# Side-chain replacements in an antibody Fv modelled against MraZ

The starting design was an antibody Fv that sat across a patch of helix, strand and loop on the transcriptional regulator MraZ from Deinococcus radiodurans.

Starting design: VH: QITLKESGPTLVKPTQTLTLTCTVSGFSRGIRAVHWIRQPPGKALEWLGVIFGSGDTEYNAAFMSRLTITKDNSKNQVVLTMNNMDPVDTATYYCARDGDYHDGPAYWGQGTLVTVSS VL: DIQMTQSPSSLSASVGDRVTITCKASQDVKHNVAWYQQKPGKAPKLLIYDASTRLTGVPDRFSGSGYGTDFTFTISSLQPEDIATYFCQQDFGLRDTFGQGTKLEIK

Target: MPFGEYPYTIDDKGRVVMPPAFREFVEDGLILTRGMEGCLYAFPLPGWKRVEEQLEGLPLTDAGSRAFVRFFYSGASKARLDNQSRVSIPQTLRAFAGLDSDVIVAGAPGRLEFWNPQRWEAAIAAVQAEPPQPDLLANFVA

Modelled complex:
């Protein structure tokens, strides 16, 4: 499972060097899409079907769920590391996530995230100001 | 450098199970994603499925009920198993590996013709 | 499933002609299209990936273009050795599909 956060840069062609710690995780390719909170999500290409199944399982009667699924799928783009271990991020996704020179590449369960550094700092600060609900942590100690 | 070679029976009777082995050699970055593709005589290429370096698989929906792709990393082999063969399954079967730095099958085996007949 | 509709199904042209083959995807595949050349009795050979990127060693007379659903493969000046069947292929997502193929013959 990928973990940690790594500050990197994005070049003028929209390419980011993949942190060495994450290269094996995405060596078979990846799906980039819009993430929650204005970041990008990156999923390893193998197992993407399981992500799709989870999204198809969201309640069809919930307008928020339908809107998110639509938002998520319409932004999806397949990518792969080049011979210099860089991933090319499409312009539309860079615009969505505010990626222009500096980027934070962060690990999460089952995915990577690409963040504008200022947005990343704000997201971390928001957790410190309003910690997760205790029921979200109920199984964390197991 | 990278080579792939299909091996297995060239004649199969209807209803029997086909087992083909793809041996991958000369690679610098492991087996990577390996696809199986077939081509009936005089017809178009037909993608059957893929196995990734992780071991995850994906199949063409038309074949998924009778198709299994597995691998043995210690032998550098990828194995196709296709149940309940029918004469319409007569084709040249290829294994193919993705390129190191781009998607899509770049390295192909020579192919093996499998004939399904009584 | 994403269908790839390739046209024409066959084509006859003279040496030196510009040859154009098209593929249409049934849904948006972004740039995820490849082009293959297959000579009789041989395995397919990858020429173009990501719609327009030529594989190393492929002559520059071969080119590709397109994004979304409409894709074009071009041979700028046909050579005698270019007699083959050409296939497009989409690799968007996890399942690939091939076009029906275009037989190219020299007049």
């Amino acid at each position: 499972m990928p973990f940690g956060e790594y500050p990197y840069t994005i070049d003028d062609k929209g390419r980011v060097v993949m942190p060495p710690a994450f290269r094996e995780f995405v060596e078979d390719g990846l799906i980039l899409t819009r993430g929650m909170e204005g970041c990008l999500y990156a999923f390893p290409l193998p197992g993407w079907k399981r992500v799709e199944e989870q999204l198809e399982g969201l309640p069809l009667t919930d307008a928020g769920s339908r809107a998110f699924v639509r938002f998520f799928y319409s932004g999806a783009s397949k990518a792969r590391l080049d011979n210099q271990s860089r991933v090319s991020i499409p312009q539309t996704l860079r615009a969505f996530a505010g990626l222009d020179s500096d980027v934070i590449v962060a690990g999460a369960p089952g995915r990577l995230e690409f963040w504008n550094p200022q947005r990343w700092e704000a997201a971390i600060a928001a957790v410190q100001a309003e910690p997760p609900q205790p029921d979200l942590l109920a199984n964390f100690v197991a | 450098q990278i080579t792939l070679k299909e091996s297995g029976p060239t004649l199969v009777k209807p209803t029997q199970t086909l087992t083909l082995t793809c041996t991958v050699s000369g690679f610098s970055r492991g087996i990577r994603a390996v696809h199986w593709i077939r081509q009936p005589p005089g017809k178009a290429l037909e993608w059957l499925g893929v196995i990734f370096g992780s071991g995850d698989t994906e199949y063409n929906a038309a074949f998924m009920s009778r198709l299994t792709i597995t691998k043995d990393n210690s032998k550098n082999q990828v194995v196709l198993t296709m149940n309940n063969m029918d004469p319409v399954d007569t084709a040249t079967y290829y294994c193919a590996r993705d390129g190191d730095y781009h998607d899509g099958p770049a390295y192909w085996g020579q192919g093996t013709l499998v004939t399904v007949s009584s | 499933d994403i269908q790839m509709t390739q046209s024409p199904s066959s084509l006859s042209a003279s040496v030196g002609d510009r040859v154009t083959i098209t593929c249409k995807a049934s849904q948006d595949v972004k740039h995820n299209v490849a082009w293959y050349q297959q000579k009789p009795g041989k395995a397919p050979k990858l020429l173009i990936y990501d719609a327009s990127t030529r594989l190393t060693g492929v002559p520059d007379r071969f080119s590709g273009s397109g994004y979304g659903t409409d894709f074009t493969f071009t041979i700028s000046s046909l050579q005698p050795e270019d007699i083959a069947t050409y296939f497009c292929q989409q690799d968007f997502g996890l399942r690939d599909t091939f076009g029906q193929g275009t037989k190219l013959e020299i007049k």

Residues are numbered sequentially along each chain, not by an antibody scheme. All structures, and every gain, loss or unchanged result, were computed rather than measured.

Heavy-chain R32, G53 and S54 hydrogen-bonded to the acidic target loop at E27 and D28. Heavy-chain F52 and light-chain L94 packed around target L45, while heavy-chain D56 and E58 paired with target R50 and K49. In CDR-H3, heavy-chain D98 and D103 met the basic patch of target K78 and R80, and heavy-chain Y101 rested on target D82 and N83. The light-chain backbone also hydrogen-bonded to target K78. Each step was compared with the reference, meaning the best design up to that point.

## 1. Heavy-chain G30R

The replacement heavy-chain G30R lowered predicted affinity and was set aside. This CDR-H1 glycine had made no steady target contact, and the arginine variant could not be placed reliably, so contacts did not explain the loss.

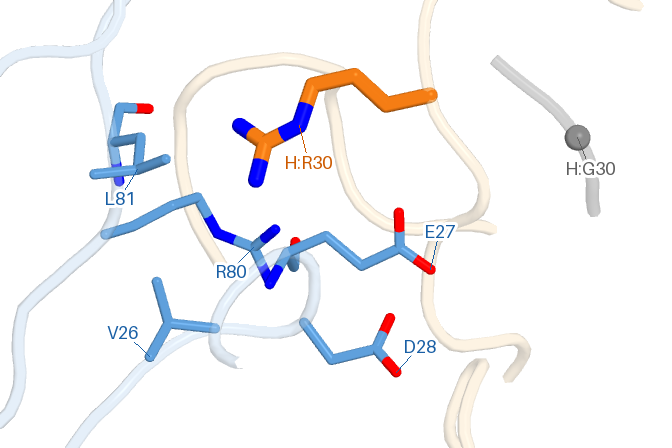
Heavy-chain G30R overlaid on the earlier pose near target E27, D28 and R80, with the old residue in gray, the new in orange and the target in blue. In every panel, a dashed line is a polar contact in that particular model; only those that persist from model to model count as bonds in the text.

## 2. Heavy-chain S54N + D56V

Heavy-chain S54N + D56V ranked higher and became the reference. In CDR-H2, position 54 exchanged a backbone hydrogen bond to target D28 for packing on target P46. Valine kept the aspartate's contact with that proline but lost the salt bridge to target R50. Meanwhile, the backbone of heavy-chain A33 gained a hydrogen bond to target D28. Uncharged side chains may have suited the nonpolar proline ring, although neither replacement was tested alone.

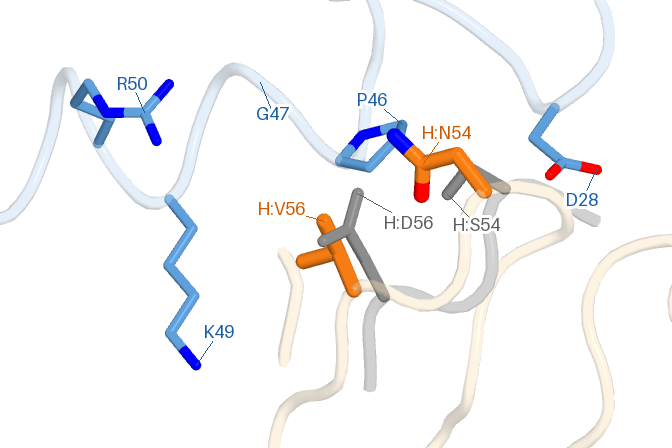
Heavy-chain S54N + D56V with target D28, P46, K49 and R50.

## 3. Heavy-chain G53P

With heavy-chain G53P, computed binding went down sharply. The glycine backbone had hydrogen-bonded to target D28, whereas the variant had no dependable pose. Proline lacks an amide hydrogen and restricts backbone angles, either of which could have disrupted this part of CDR-H2.

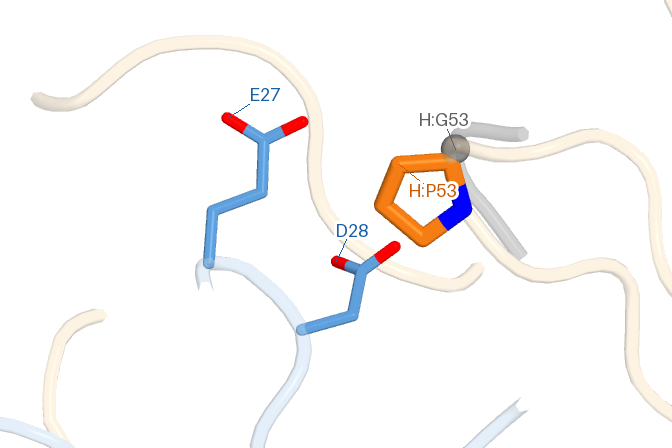
Heavy-chain G53P overlaid on the earlier pose beside target E27 and D28.

## 4. Heavy-chain E58N + H102G

Heavy-chain E58N + H102G ranked far lower. In the reference, the glutamate formed a salt bridge with target K49 and the histidine backbone hydrogen-bonded to target R80. The variant's placement was uncertain. Glycine may have loosened CDR-H3, but that effect could not be separated from removal of the charge.

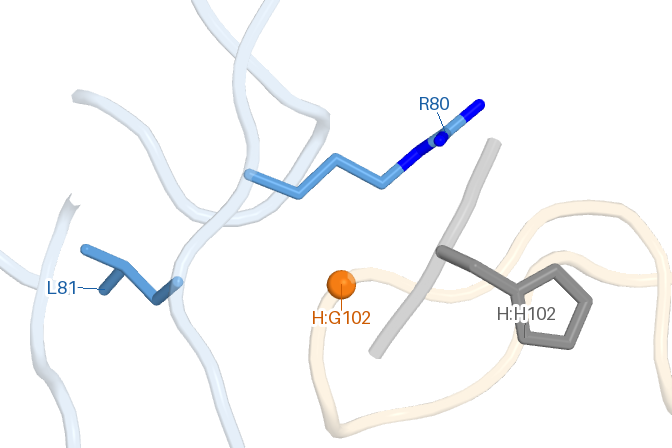
Heavy-chain H102G with target R80 and L81.

## 5. Heavy-chain Y101Q + light-chain K30N

Predicted affinity was much lower for heavy-chain Y101Q + light-chain K30N. The tyrosine had lain against target D82 and N83, and the lysine had hydrogen-bonded to the backbone of target S74. No convincing pose emerged afterwards. Losing the broad aromatic face, the lysine's reach or both may have been responsible.

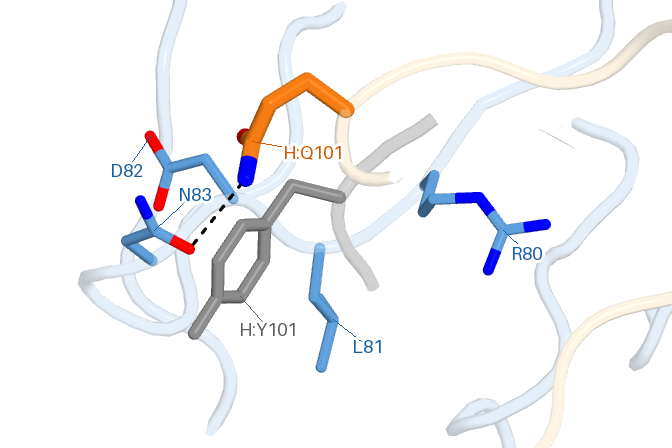
Heavy-chain Y101Q beside target R80, L81, D82 and N83.

## 6. Light-chain D91R

Light-chain D91R was expected to help and was carried forward. Both residues hydrogen-bonded to target K78 through the CDR-L3 backbone, but arginine put a positive charge near that lysine. Elsewhere, heavy-chain R32 gained packing on target E27, and heavy-chain D103 lost its salt bridge to target R80. Charge pairing alone would have favored aspartate, and the contacts offered no clear explanation.

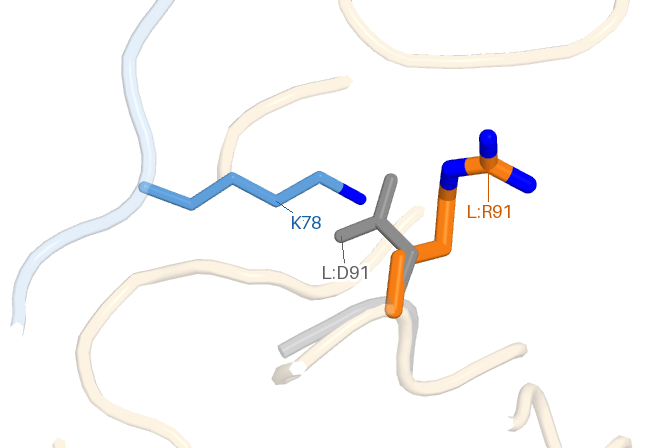
Light-chain D91R next to target K78.

## 7. Heavy-chain R32K + V56W

Computed binding went down with heavy-chain R32K + V56W. Lysine still packed on target E27 and formed a salt bridge with it, but lost the arginine's hydrogen bond to its backbone. Tryptophan extended the valine's packing from target P46 to K49 as well. The added contacts may not have repaid the lost bond or the cost of accommodating a large ring.

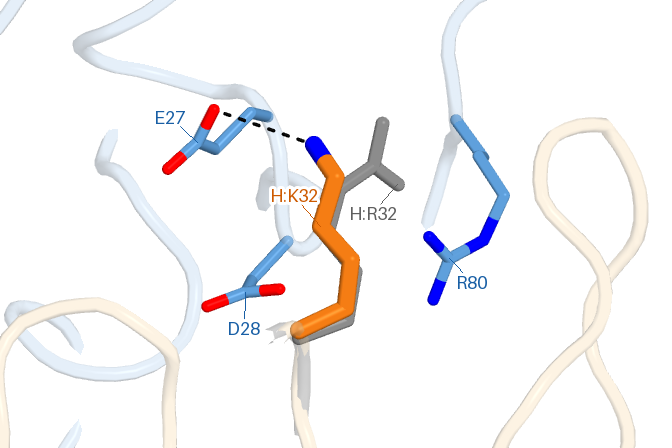
Heavy-chain R32K with target E27, D28 and R80.

## 8. Heavy-chain G53T + E58N

Heavy-chain G53T + E58N left predicted affinity about the same, and the reference stood. Threonine preserved the backbone hydrogen bond to target D28, added a side-chain bond to it and packed on target E27. Asparagine only grazed target K49, where glutamate had formed a salt bridge. A gain and a loss may have cancelled, or both replacements may have mattered little. The tolerance of E58N here pointed tentatively to heavy-chain H102G as the greater problem in step 4.

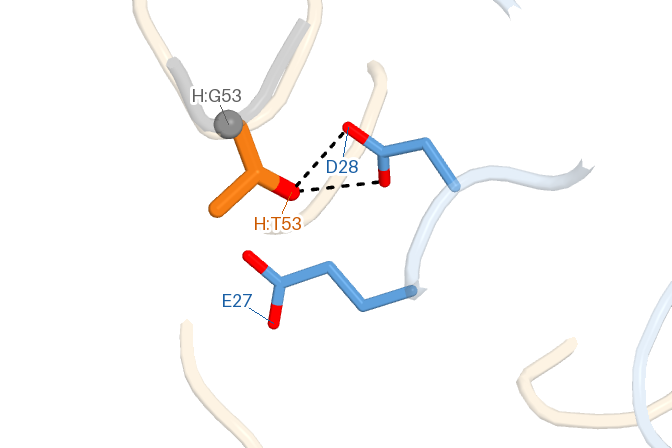
Heavy-chain G53T beside target E27 and D28.

## 9. Heavy-chain G30R + light-chain F92W

Heavy-chain G30R + light-chain F92W raised predicted affinity, and both entered the reference. Unlike glycine, the arginine engaged the target, packing on E24 and forming a salt bridge with E27. Phenylalanine had only brushed target Y73 and A76, whereas tryptophan lay along target A76, S77 and K78.

Heavy-chain R29 also gained a salt bridge to target E24, and heavy-chain A33 packed on target D28. Heavy-chain D103 stopped packing on target K78, and light-chain K30 lost its bond to target S74. Since G30R alone had ranked lower in step 1, either tryptophan supplied the gain or arginine became useful in the altered background.

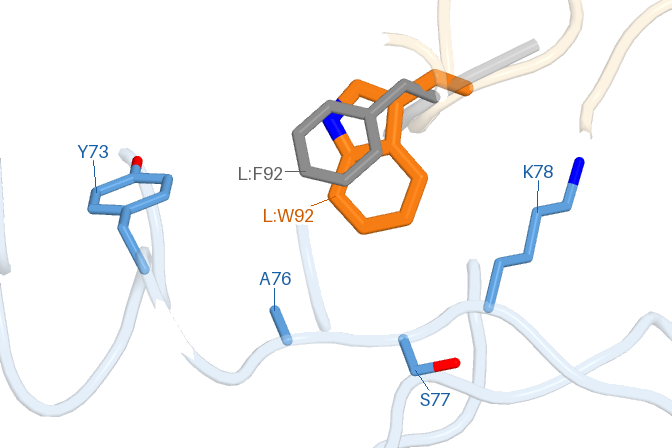
Light-chain F92W with target Y73, A76, S77 and K78.

## 10. Heavy-chain N54Y + H102Y

Heavy-chain N54Y + H102Y was expected to hurt considerably. Position 54 left target P46 and hydrogen-bonded to the backbone of target E24. Position 102 lost its backbone bond to target R80 and scarcely met that residue. Packing also disappeared between heavy-chain A33 and target D28, and between light-chain L94 and target W48, suggesting that the extra bulk disturbed the wider fit.

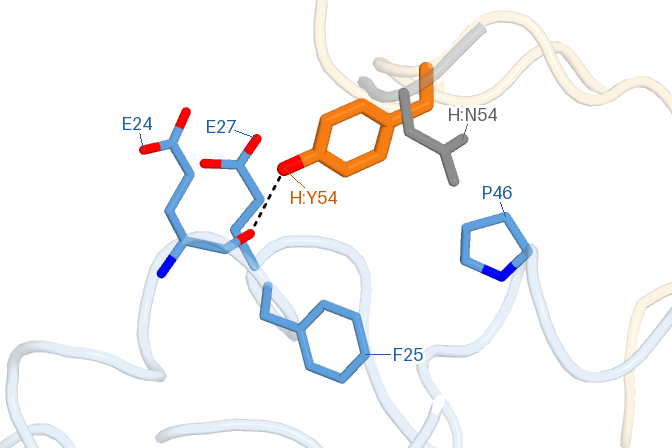
Heavy-chain N54Y with target E24, F25, E27 and P46.

## 11. Light-chain N32W + R91D

Light-chain N32W + R91D ranked far below the reference. Asparagine had packed on target K78, and tryptophan also covered target A79 and R80. Aspartate retained the backbone bond to target K78, while light-chain D50 gained a salt bridge to target R80. However, heavy-chain R29 lost its salt bridge to target E24, and heavy-chain R32 no longer packed on target E27 or lay near R80. Reversing step 6 probably contributed, though the tryptophan's share was unresolved.

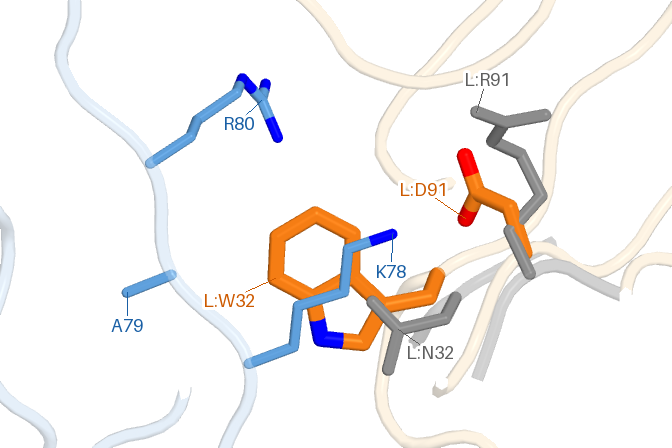
Light-chain N32W + R91D beside target K78, A79 and R80.

## 12. Heavy-chain R32K

Heavy-chain R32K alone left computed binding essentially unchanged and was not adopted. Lysine kept the packing on target E27 but lost the hydrogen bond to its backbone and a salt bridge with target D28. Relief of repulsion near target R80, and a restored bond from light-chain K30 to target S74, may have compensated. This made heavy-chain V56W the likelier liability in step 7, although the backgrounds differed.

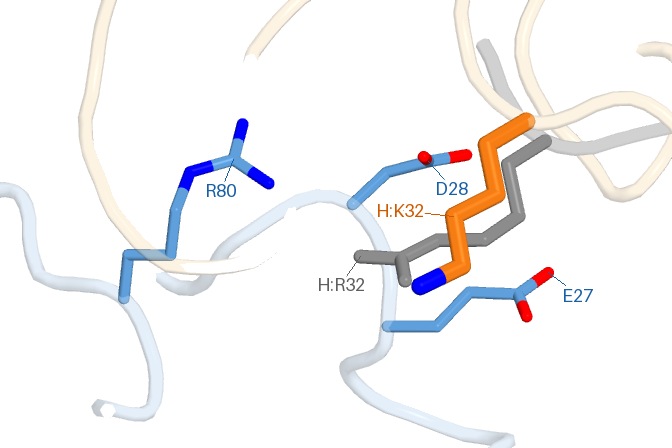
Heavy-chain R32K among target E27, D28 and R80.

## 13. Heavy-chain D103S

Predicted affinity fell steeply with heavy-chain D103S. The aspartate had formed a salt bridge with target K78, and the serine variant had no well-defined placement. This isolated replacement suggested that a negative charge opposite that lysine was an important anchor.

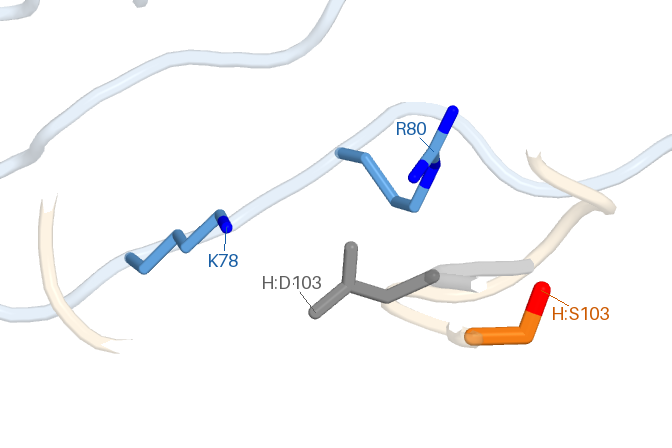
Heavy-chain D103S with target K78 and R80.

## 14. Heavy-chain R29Q + D98L

Heavy-chain R29Q + D98L ranked much lower. The original residues had formed salt bridges with target E24 and R80, respectively, and their neutral successors gave no trustworthy pose. Charge pairing probably mattered at one or both sites.

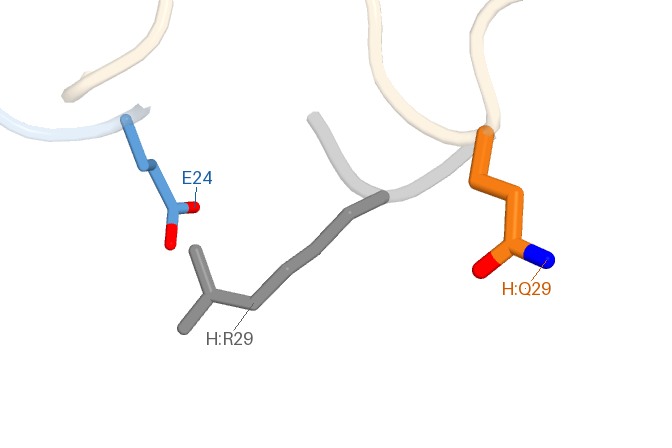
Heavy-chain R29Q near target E24.

## 15. Heavy-chain R32H

Heavy-chain R32H sent computed binding far down. Arginine had engaged target E27 and D28, whereas histidine made only glancing contact with target K78 in a shifted pose. Heavy-chain R30, heavy-chain A33 and light-chain W92 lost their packing on target E24, D28 and S77, respectively. Given that lysine had been tolerated, this position appeared to need length, positive charge or both, which the shorter, mostly neutral histidine lacked.

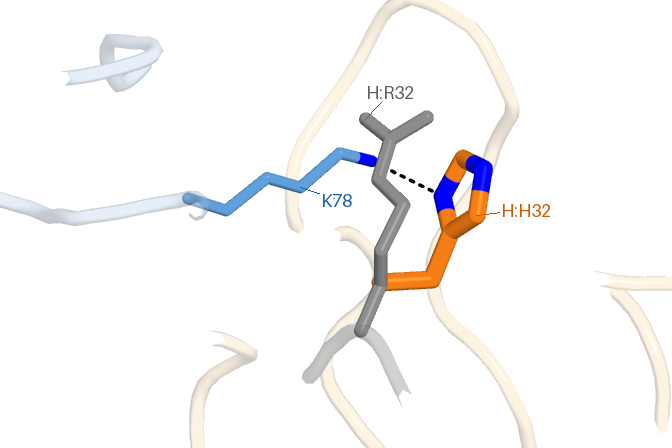
Heavy-chain R32H near target K78, with the old binder overlaid on the new pose.

## The best design and what MraZ favored

The best design came from step 9. It carried heavy-chain G30R + S54N + D56V and light-chain D91R + F92W, ranked far higher than the start and had a well-defined predicted interface.

Final design: VH: QITLKESGPTLVKPTQTLTLTCTVSGFSRRIRAVHWIRQPPGKALEWLGVIFGNGVTEYNAAFMSRLTITKDNSKNQVVLTMNNMDPVDTATYYCARDGDYHDGPAYWGQGTLVTVSS VL: DIQMTQSPSSLSASVGDRVTITCKASQDVKHNVAWYQQKPGKAPKLLIYDASTRLTGVPDRFSGSGYGTDFTFTISSLQPEDIATYFCQQRWGLRDTFGQGTKLEIK

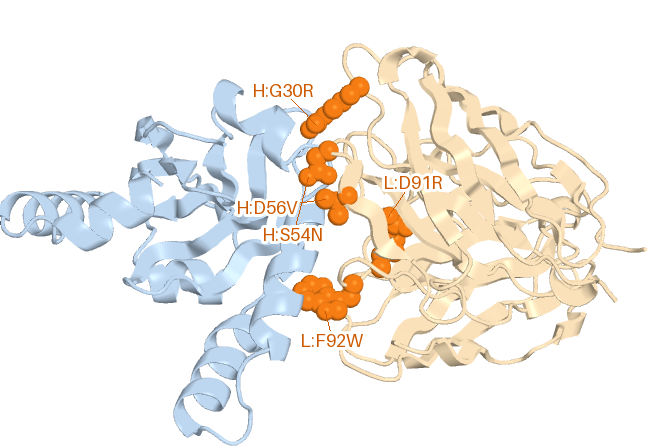
The final complex, with the target in pale blue, the binder in pale orange and side chains differing from the start as orange spheres.

The predictions favored complementary charges at two target patches. Acidic E24, E27 and D28 were met by long, basic side chains at heavy-chain 29, 30 and 32, with the clearest support at 32 and mixed evidence at 30. Basic target K78 and R80 were met by heavy-chain D103 and D98. Light-chain 91 was the exception, preferring arginine despite the neighboring target lysine.

Around these charges, the favored design placed heavy-chain F52, N54 and V56 and light-chain L94, all uncharged, on the target surface around L45 and P46. It set aromatic rings at heavy-chain 101 and light-chain 92 against the target's D82–N83 and A76–K78 segments, and kept the backbone hydrogen bonds of heavy-chain G53 and H102.

The predictions argued against proline at heavy-chain 53, histidine at heavy-chain 32 and serine at heavy-chain 103. Paired replacements cautioned, less directly, against large rings at heavy-chain 54 and 56 or light-chain 32, and against altering heavy-chain D98, Y101 or H102. Extra local contacts did not by themselves ensure higher predicted affinity.